# A helix-loop-helix binding surface for an MmcQ/YjbR family protein

The starting design was a 71-residue minibinder that met its target with two helices and the loop between them. That target was an MmcQ/YjbR family DNA-binding protein from Actinomycetes. All structures and binding outcomes here were computed, not measured.

Target: MAEGSRRARAEDVQELVLQMPHVSVWPGRPDRPIYQVGGKSFVFYRNPRPDAVDPQTGERYADVIVFWVPSEAAKQALLQDEASPFFTTPHFDGHLSVLLRETQIGELTLAELTEAVQEAWLSRASPTRAAAWLRTHTTGAGGHPGERLNRSAQDRESADGHDGHHRDTLSPSDPGAAALARRPR

Starting binder: MSDKKLKDMTVSELFDEYDIDREPFGSLSYEDTSKFFRKYVANLNEEKFKEAVKSGKLLKDYRKYVKEVNQ

Backbone model:
Amino acid sequence: MAEGSRRARAEDVQELVLQMPHVSVWPGRPDRPIYQVGGKSFVFYRNPRPDAVDPQTGERYADVIVFWVPSEAAKQALLQDEASPFFTTPHFDGHLSVLLRETQIGELTLAELTEAVQEAWLSRASPTRAAAWLRTHTTGAGGHPGERLNRSAQDRESADGHDGHHRDTLSPSDPGAAALARRPR
Amino acid sequence: MSDKKLKDMTVSELFDEYDIDREPFGSLSYEDTSKFFRKYVANLNEEKFKEAVKSGKLLKDYRKYVKEVNQ
Repeated sequence: MAEGSRRARAEDVQELVLQMPHVSVWPGRPDRPIYQVGGKSFVFYRNPRPDAVDPQTGERYADVIVFWVPSEAAKQALLQDEASPFFTTPHFDGHLSVLLRETQIGELTLAELTEAVQEAWLSRASPTRAAAWLRTHTTGAGGHPGERLNRSAQDRESADGHDGHHRDTLSPSDPGAAALARRPR
Repeated sequence: MSDKKLKDMTVSELFDEYDIDREPFGSLSYEDTSKFFRKYVANLNEEKFKEAVKSGKLLKDYRKYVKEVNQ
């Protein structure tokens, strides 16, 4: 079995995030890290909030991880994928993000989690940093204006169906309903 | 129950104590975010700070600050 096909685990998030360059971590809450590139969050552990609750008990989820995404299209692709554990709440309407319960991370493969982390980083990194990263990866992820690929770092060995993102259009990942490439799994 | 001195609280403590969503406040480094909150609470009492949180004024003021730092 390829390592990327194994189930993702909670400890994979930190490992994957710290493989990205220029990452910093907010101090003070090691159980809820906020991972940033250039002072912009791209993956972070949210504190419990009233919009994210168990519908049966009303209890706030304590294990929500937020992933930035490059576009509304990418957001909807993840939310509409029946195999995907990603969700959102009305609070995040118009925000380029998707949410994941840590307890459901094993519904992703490692490859899928890797792509989500890389896309999040690419969506928040400066165009210069994103372009530099994409030059070492042939399949790019996210819609960076330099290289057209915005997908996982997996090289194009045999796959014609590379599904990374391209950051070749419009605004950066800031709001404004940027219509960037979407990337299902 | 406790003497809450806003000026003595870290950013993480403010988020936890006042039930503040951390998500919108992730647009700056920790250092710059801490600078914002330290200045913001320097002359506010707890009640005025709670009003700013509840009304959305805190977040609006933060976003203005972010634009200034990033210019």

Binder V11 and F15 on helix 1, and Y30 and T33 on helix 2, gathered around target W26. The binder's acidic residues formed salt bridges to target arginines: D16 to R29, D19 to R49 and R60, and D21 to R46 and R49. Binder E23 lay against target F44 and F92, while the loop's backbone hydrogen-bonded to the target at several points.

Each design was made from the incumbent, the best so far, and compared with it. Mutations always refer to the binder.

## The loop and its junction with helix 2

With E23L+F25L, predicted affinity fell sharply. Binder L23 kept the glutamate's contacts with target F44 and F92 and added W68 and H95, while L25 leaned on target W26, which the phenylalanine had only grazed. But the binder shifted, and its residues 22, 26 and 28 lost backbone hydrogen bonds to target N47, S41 and G39. The added hydrophobic contact may have come at the expense of the loop's alignment.

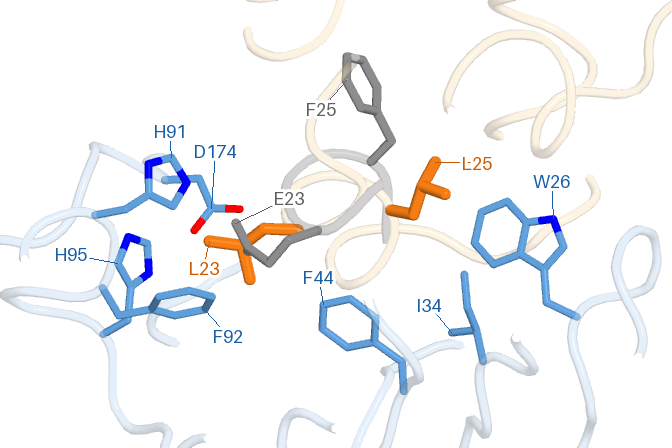
E23L+F25L near target W26, F44, F92 and H95, with old side chains in gray, new ones in orange and target residues in blue. These views use one predicted model apiece and draw its polar contacts as dashes; some don't hold up in repeat predictions, and the text doesn't count them.

L28M+Y30F was strongly disfavored by the calculation. Binder L28 had bonded through its backbone to target Q36 and G39, and Y30 had rested on target W26 and P27. Both mutations were conservative, yet the binder could no longer be placed reliably, so there were no new contacts to interpret.

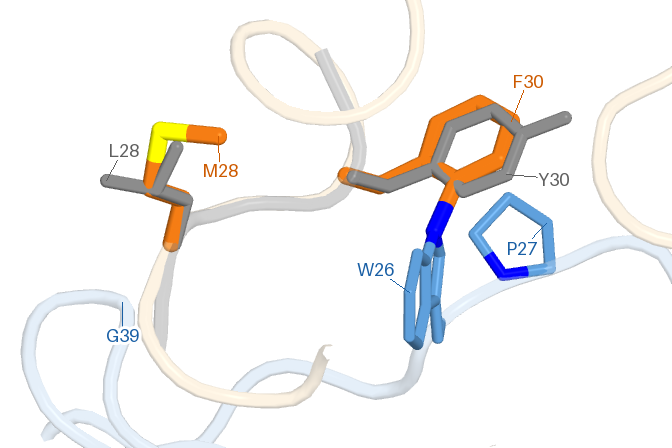
L28M+Y30F beside target W26, P27 and G39.

The modelled interaction got much weaker with E23P+L28M. Binder P23 touched target F44 and R46 but left F92, M28 kept the bond to target Q36 but lost G39, and binder R22 lost its backbone bond to target N47. Proline restricts the backbone and may have distorted the loop, though the methionine could have contributed too.

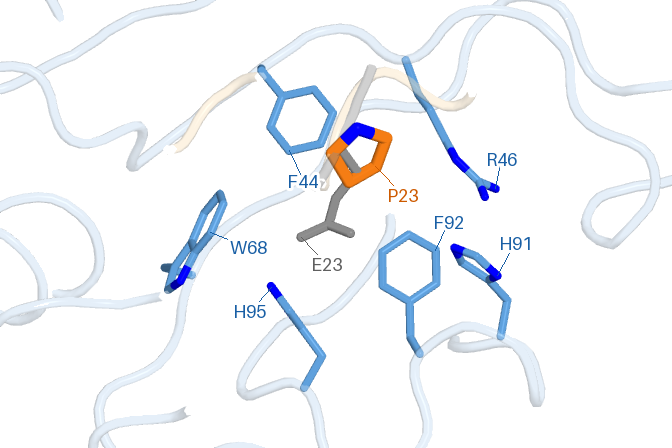
E23P among target F44, R46, H91 and F92.

G26L+Y30D was predicted to weaken binding greatly, and gave no dependable placement. Binder G26 had been close enough to target S41 for backbone hydrogen bonding, so leucine may have been too bulky there. Aspartate also replaced the ring facing target W26 and P27 with a short, charged group.

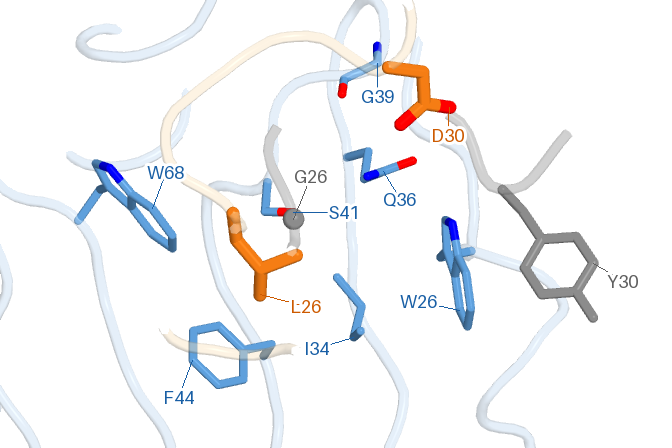
G26L+Y30D with target W26, I34, Q36 and S41.

D21G+Y30L was expected to be a far weaker binder, its position on the target uncertain. Glycine removed the carboxylate that had paired with target R46 and R49 and hydrogen-bonded to H91. Leucine kept binder position 30 hydrophobic but gave up its flat ring. Either loss could have been responsible.

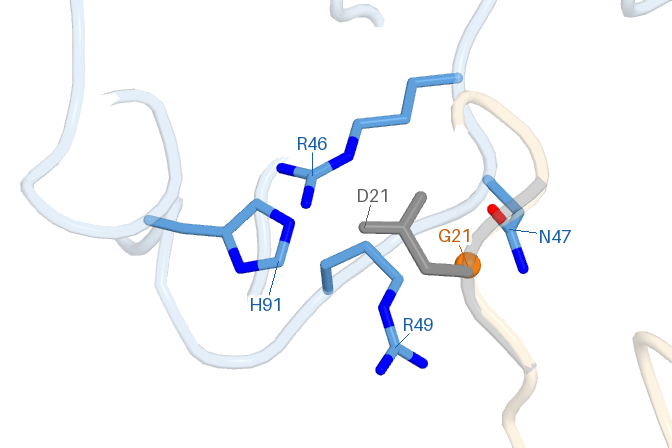
D21G, laid onto the earlier design's pose, near target R46, R49 and H91.

For I20Y+Y30F, predicted affinity dropped steeply, and no binding mode was well defined. Binder I20 had bonded to target N47 through its backbone, which a larger side chain might have displaced. Position 30 lost only its hydroxyl, but that change was never tested alone.

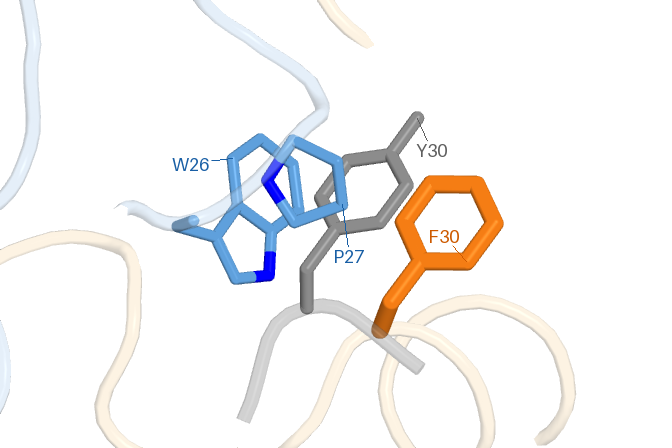
Y30F next to target W26 and P27.

## The helices around target W26

T33V alone was heavily disfavored by the calculation, leaving the docking unresolved. Binder T33 had sat against target W26, and valine is nearly the same shape, with a methyl in place of the hydroxyl. The hydroxyl may have mattered, but the contacts did not show why.

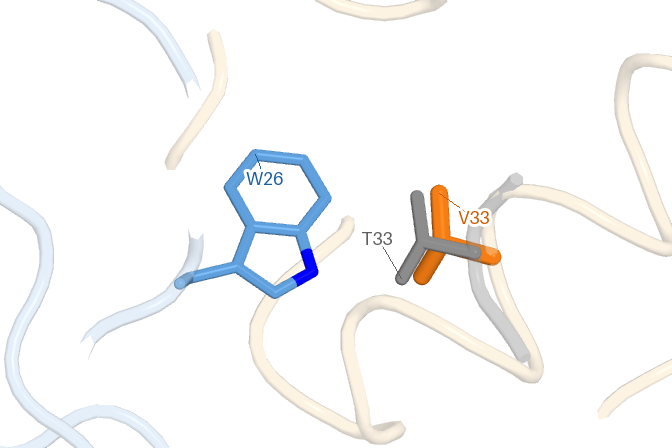
T33V beside target W26.

F15N+Y30Q made the modelled interaction far weaker, with no trustworthy complex. Binder F15 and Y30 had flanked target W26 from different helices. Swapping both rings for polar amides probably left the tryptophan poorly covered.

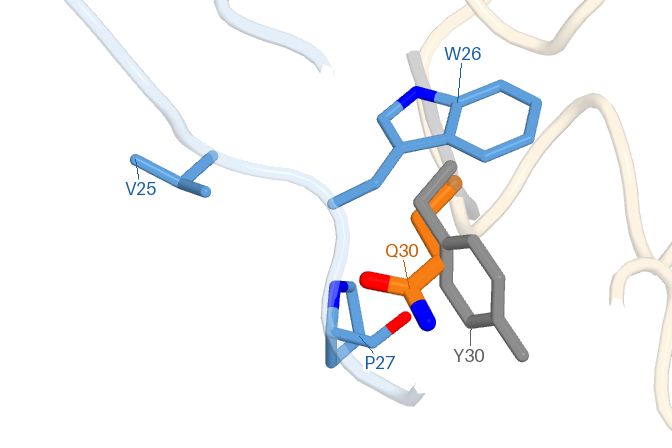
F15N+Y30Q's glutamine, laid onto the earlier design's pose, near target W26 and P27.

L28S+Y30D was expected to bind much more weakly, and it too found no settled position. Serine could in principle make binder L28's backbone bonds to target Q36 and G39, but both mutations stripped nonpolar bulk from the start of helix 2, including the ring against target W26 and P27.

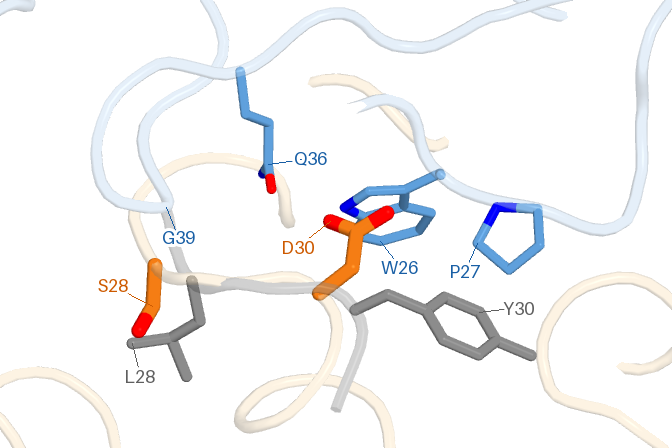
L28S+Y30D, laid onto the earlier design's pose, with target W26, P27, Q36 and G39.

Predicted affinity fell with S12G+V41L, though less severely. Binder S12 had brushed target P27, G28 and R29, whereas glycine brushed only R29, against which binder D16 now also lay. Binder position 41 had no consistent target contact before or after. Glycine's poor helix propensity was one possible cause, although an internal effect of the leucine could not be excluded.

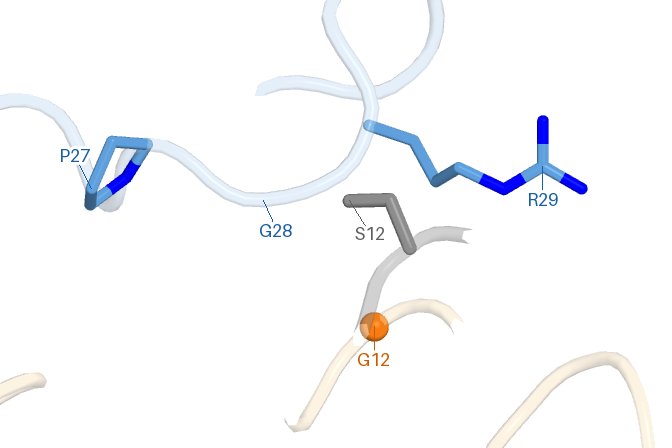
S12G facing target P27, G28 and R29.

Y30Q by itself was predicted to weaken binding severely, and the binder's placement became unreliable. This isolated position 30: losing tyrosine was enough, presumably because a flexible amide could not replace a broad ring against target W26 and P27.

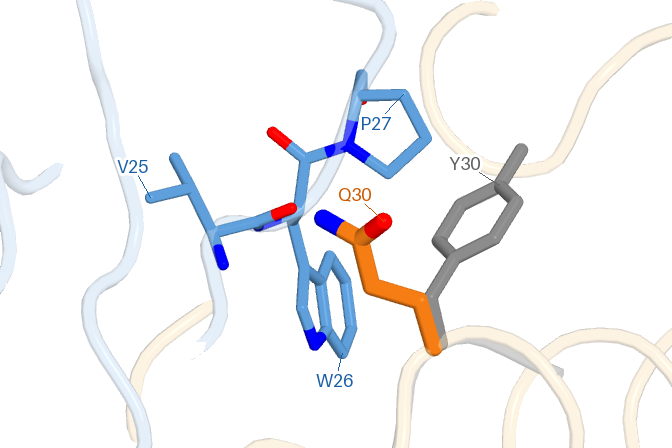
Y30Q, laid onto the earlier design's pose, beside target V25, W26 and P27.

The calculation strongly disfavored D16T+E23S and yielded no credible arrangement. Threonine could not form binder D16's salt bridge to target R29, and serine offered less reach toward target F44 and F92. The pair also removed negative charge opposite an arginine-rich surface, which may have added to the cost.

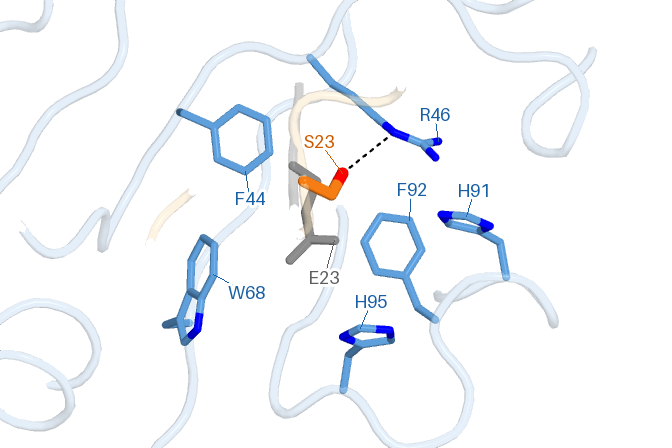
E23S near target F44, R46, H91 and F92.

With T33S, the modelled interaction weakened greatly and the docking was again uncertain. Serine kept the hydroxyl but lacked threonine's methyl. Together with the valine result, this suggested that the binder needed both groups at this position beside target W26.

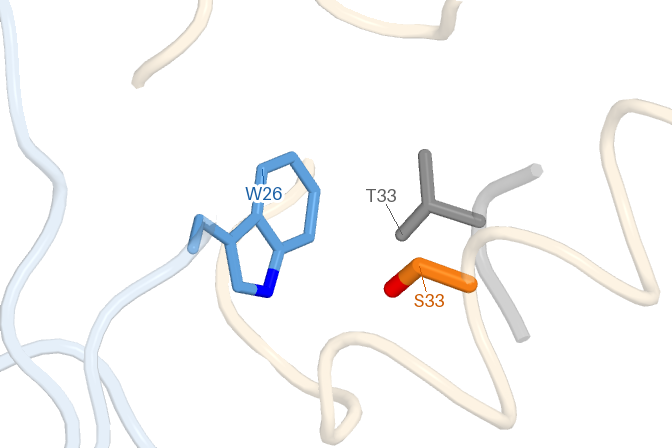
T33S next to target W26.

## The loop and helix 1 along the target's strands

R22L was predicted to strengthen binding. Binder R22 had hydrogen-bonded to the backbone of target R32 and Y45 and lain against I34 and N47. Leucine gave up those bonds and nestled against target I34 and F44. A nonpolar side chain plausibly suited that hydrophobic patch better, and it removed a positive charge near the target's arginines.

Nearby, binder D16 gained a hydrogen bond to target N47, E23 reached target W68, and G26 traded a bond to target S41 for one to R124. Binder I20 lost its bond to target N47, and D21 lay less closely against target R49. This design became the incumbent.

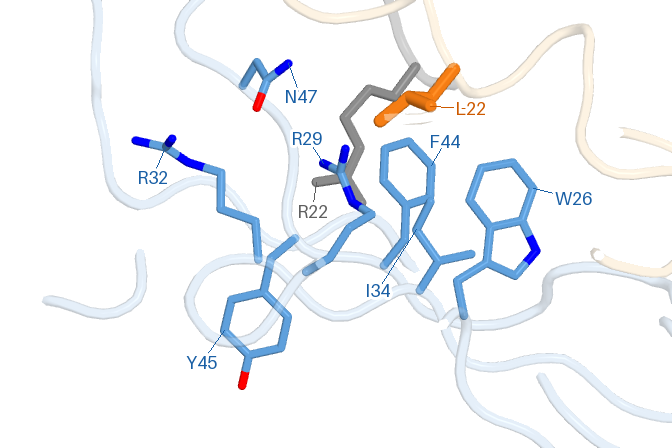
R22L among target R32, I34, F44, Y45 and N47.

Added to that incumbent, D16N+S29D lowered predicted affinity sharply, with no reliable docking. Asparagine removed the charge that binder D16 had paired with target R29. Binder S29 had shared a backbone hydrogen bond with target G39, where a new carboxylate may have fitted poorly. The two effects could not be separated.

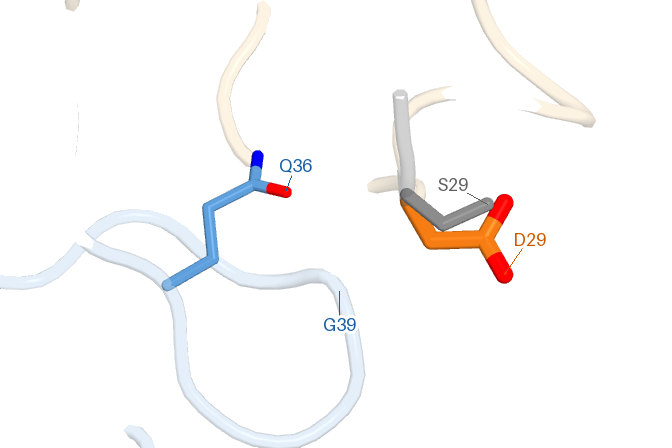
S29D near target Q36 and G39.

L28E was expected to be a much weaker binder and could not be positioned with any certainty. Binder L28's bonds to target Q36 and G39 used its backbone, so they did not directly explain this. The leucine may have held the loop in shape, which would also fit the methionine and serine results.

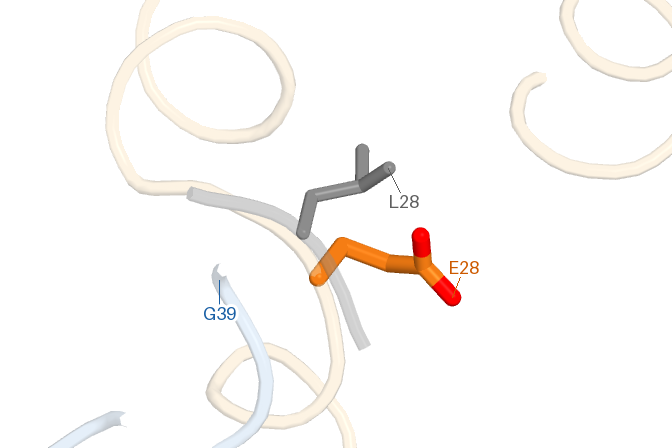
L28E beside target G39.

Predicted affinity rose with S12F+G26A. Binder S12 had lain against target R29 alone, while phenylalanine spread across W26, G28, R29 and I34. Binder A26 added contact with target W26 and I34 and kept a backbone bond to S41, though not to R124. Both mutations seemed to fill space around the same nonpolar patch, so neither could take sole credit.

Elsewhere, binder I20 and D21 recovered their lost contacts and L22 reached target R46. Binder D16 lost its bond to target N47, and E23 moved off target W68 and H95. These mutations were kept.

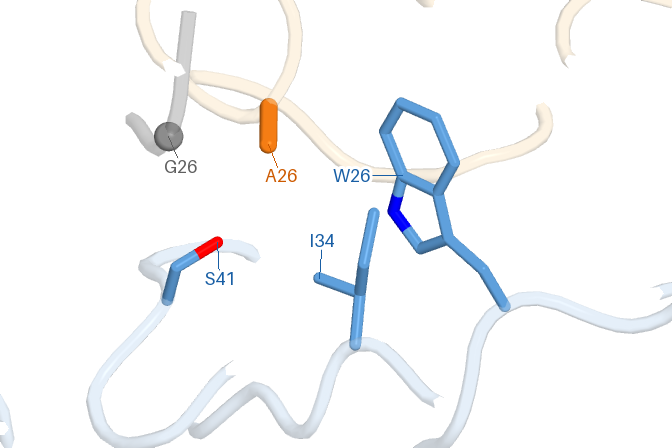
G26A with target W26, I34 and S41.

## What the target wanted

The best design overall was S12F+R22L+G26A, predicted to bind far more strongly than the start, with a confidently modelled interface.

Final binder: MSDKKLKDMTVFELFDEYDIDLEPFASLSYEDTSKFFRKYVANLNEEKFKEAVKSGKLLKDYRKYVKEVNQ

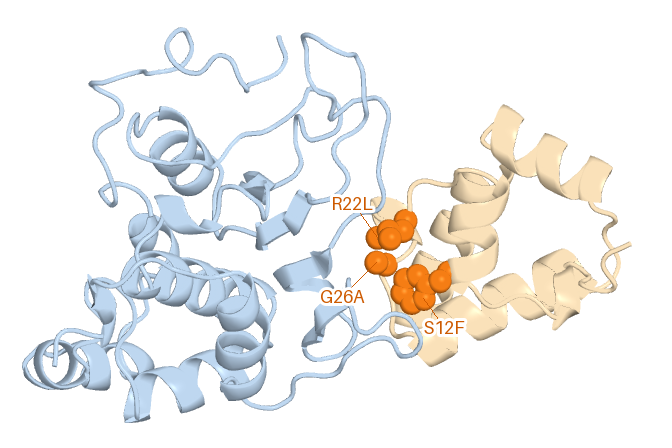
The final complex, with the target in pale blue, the binder in pale orange and side chains that differ from the start as orange spheres.

The predictions favored a close, largely nonpolar enclosure of target W26, built from binder V11, F12, F15, A26, Y30 and T33. They also favored leucine at binder position 22, against target I34 and F44. Position 26 appeared to suit a small side chain, and position 12 a large aromatic one, although the gains at these two came together.

The favored design kept binder D19 and D21 acidic opposite target R46, R49 and R60, and E23 beside target F44, H91 and F92. Its loop also held backbone bonds to target Q36, S41 and N47.

The clearest things to avoid were glutamine at binder position 30, valine or serine at 33, and glutamate at 28. Every design that replaced Y30, L28, E23, D21 or D16 was strongly disfavored, though mostly with a second mutation present. Overall, the predictions favored adding nonpolar contact around target W26 and I34 while preserving the loop's shape and its acidic residues.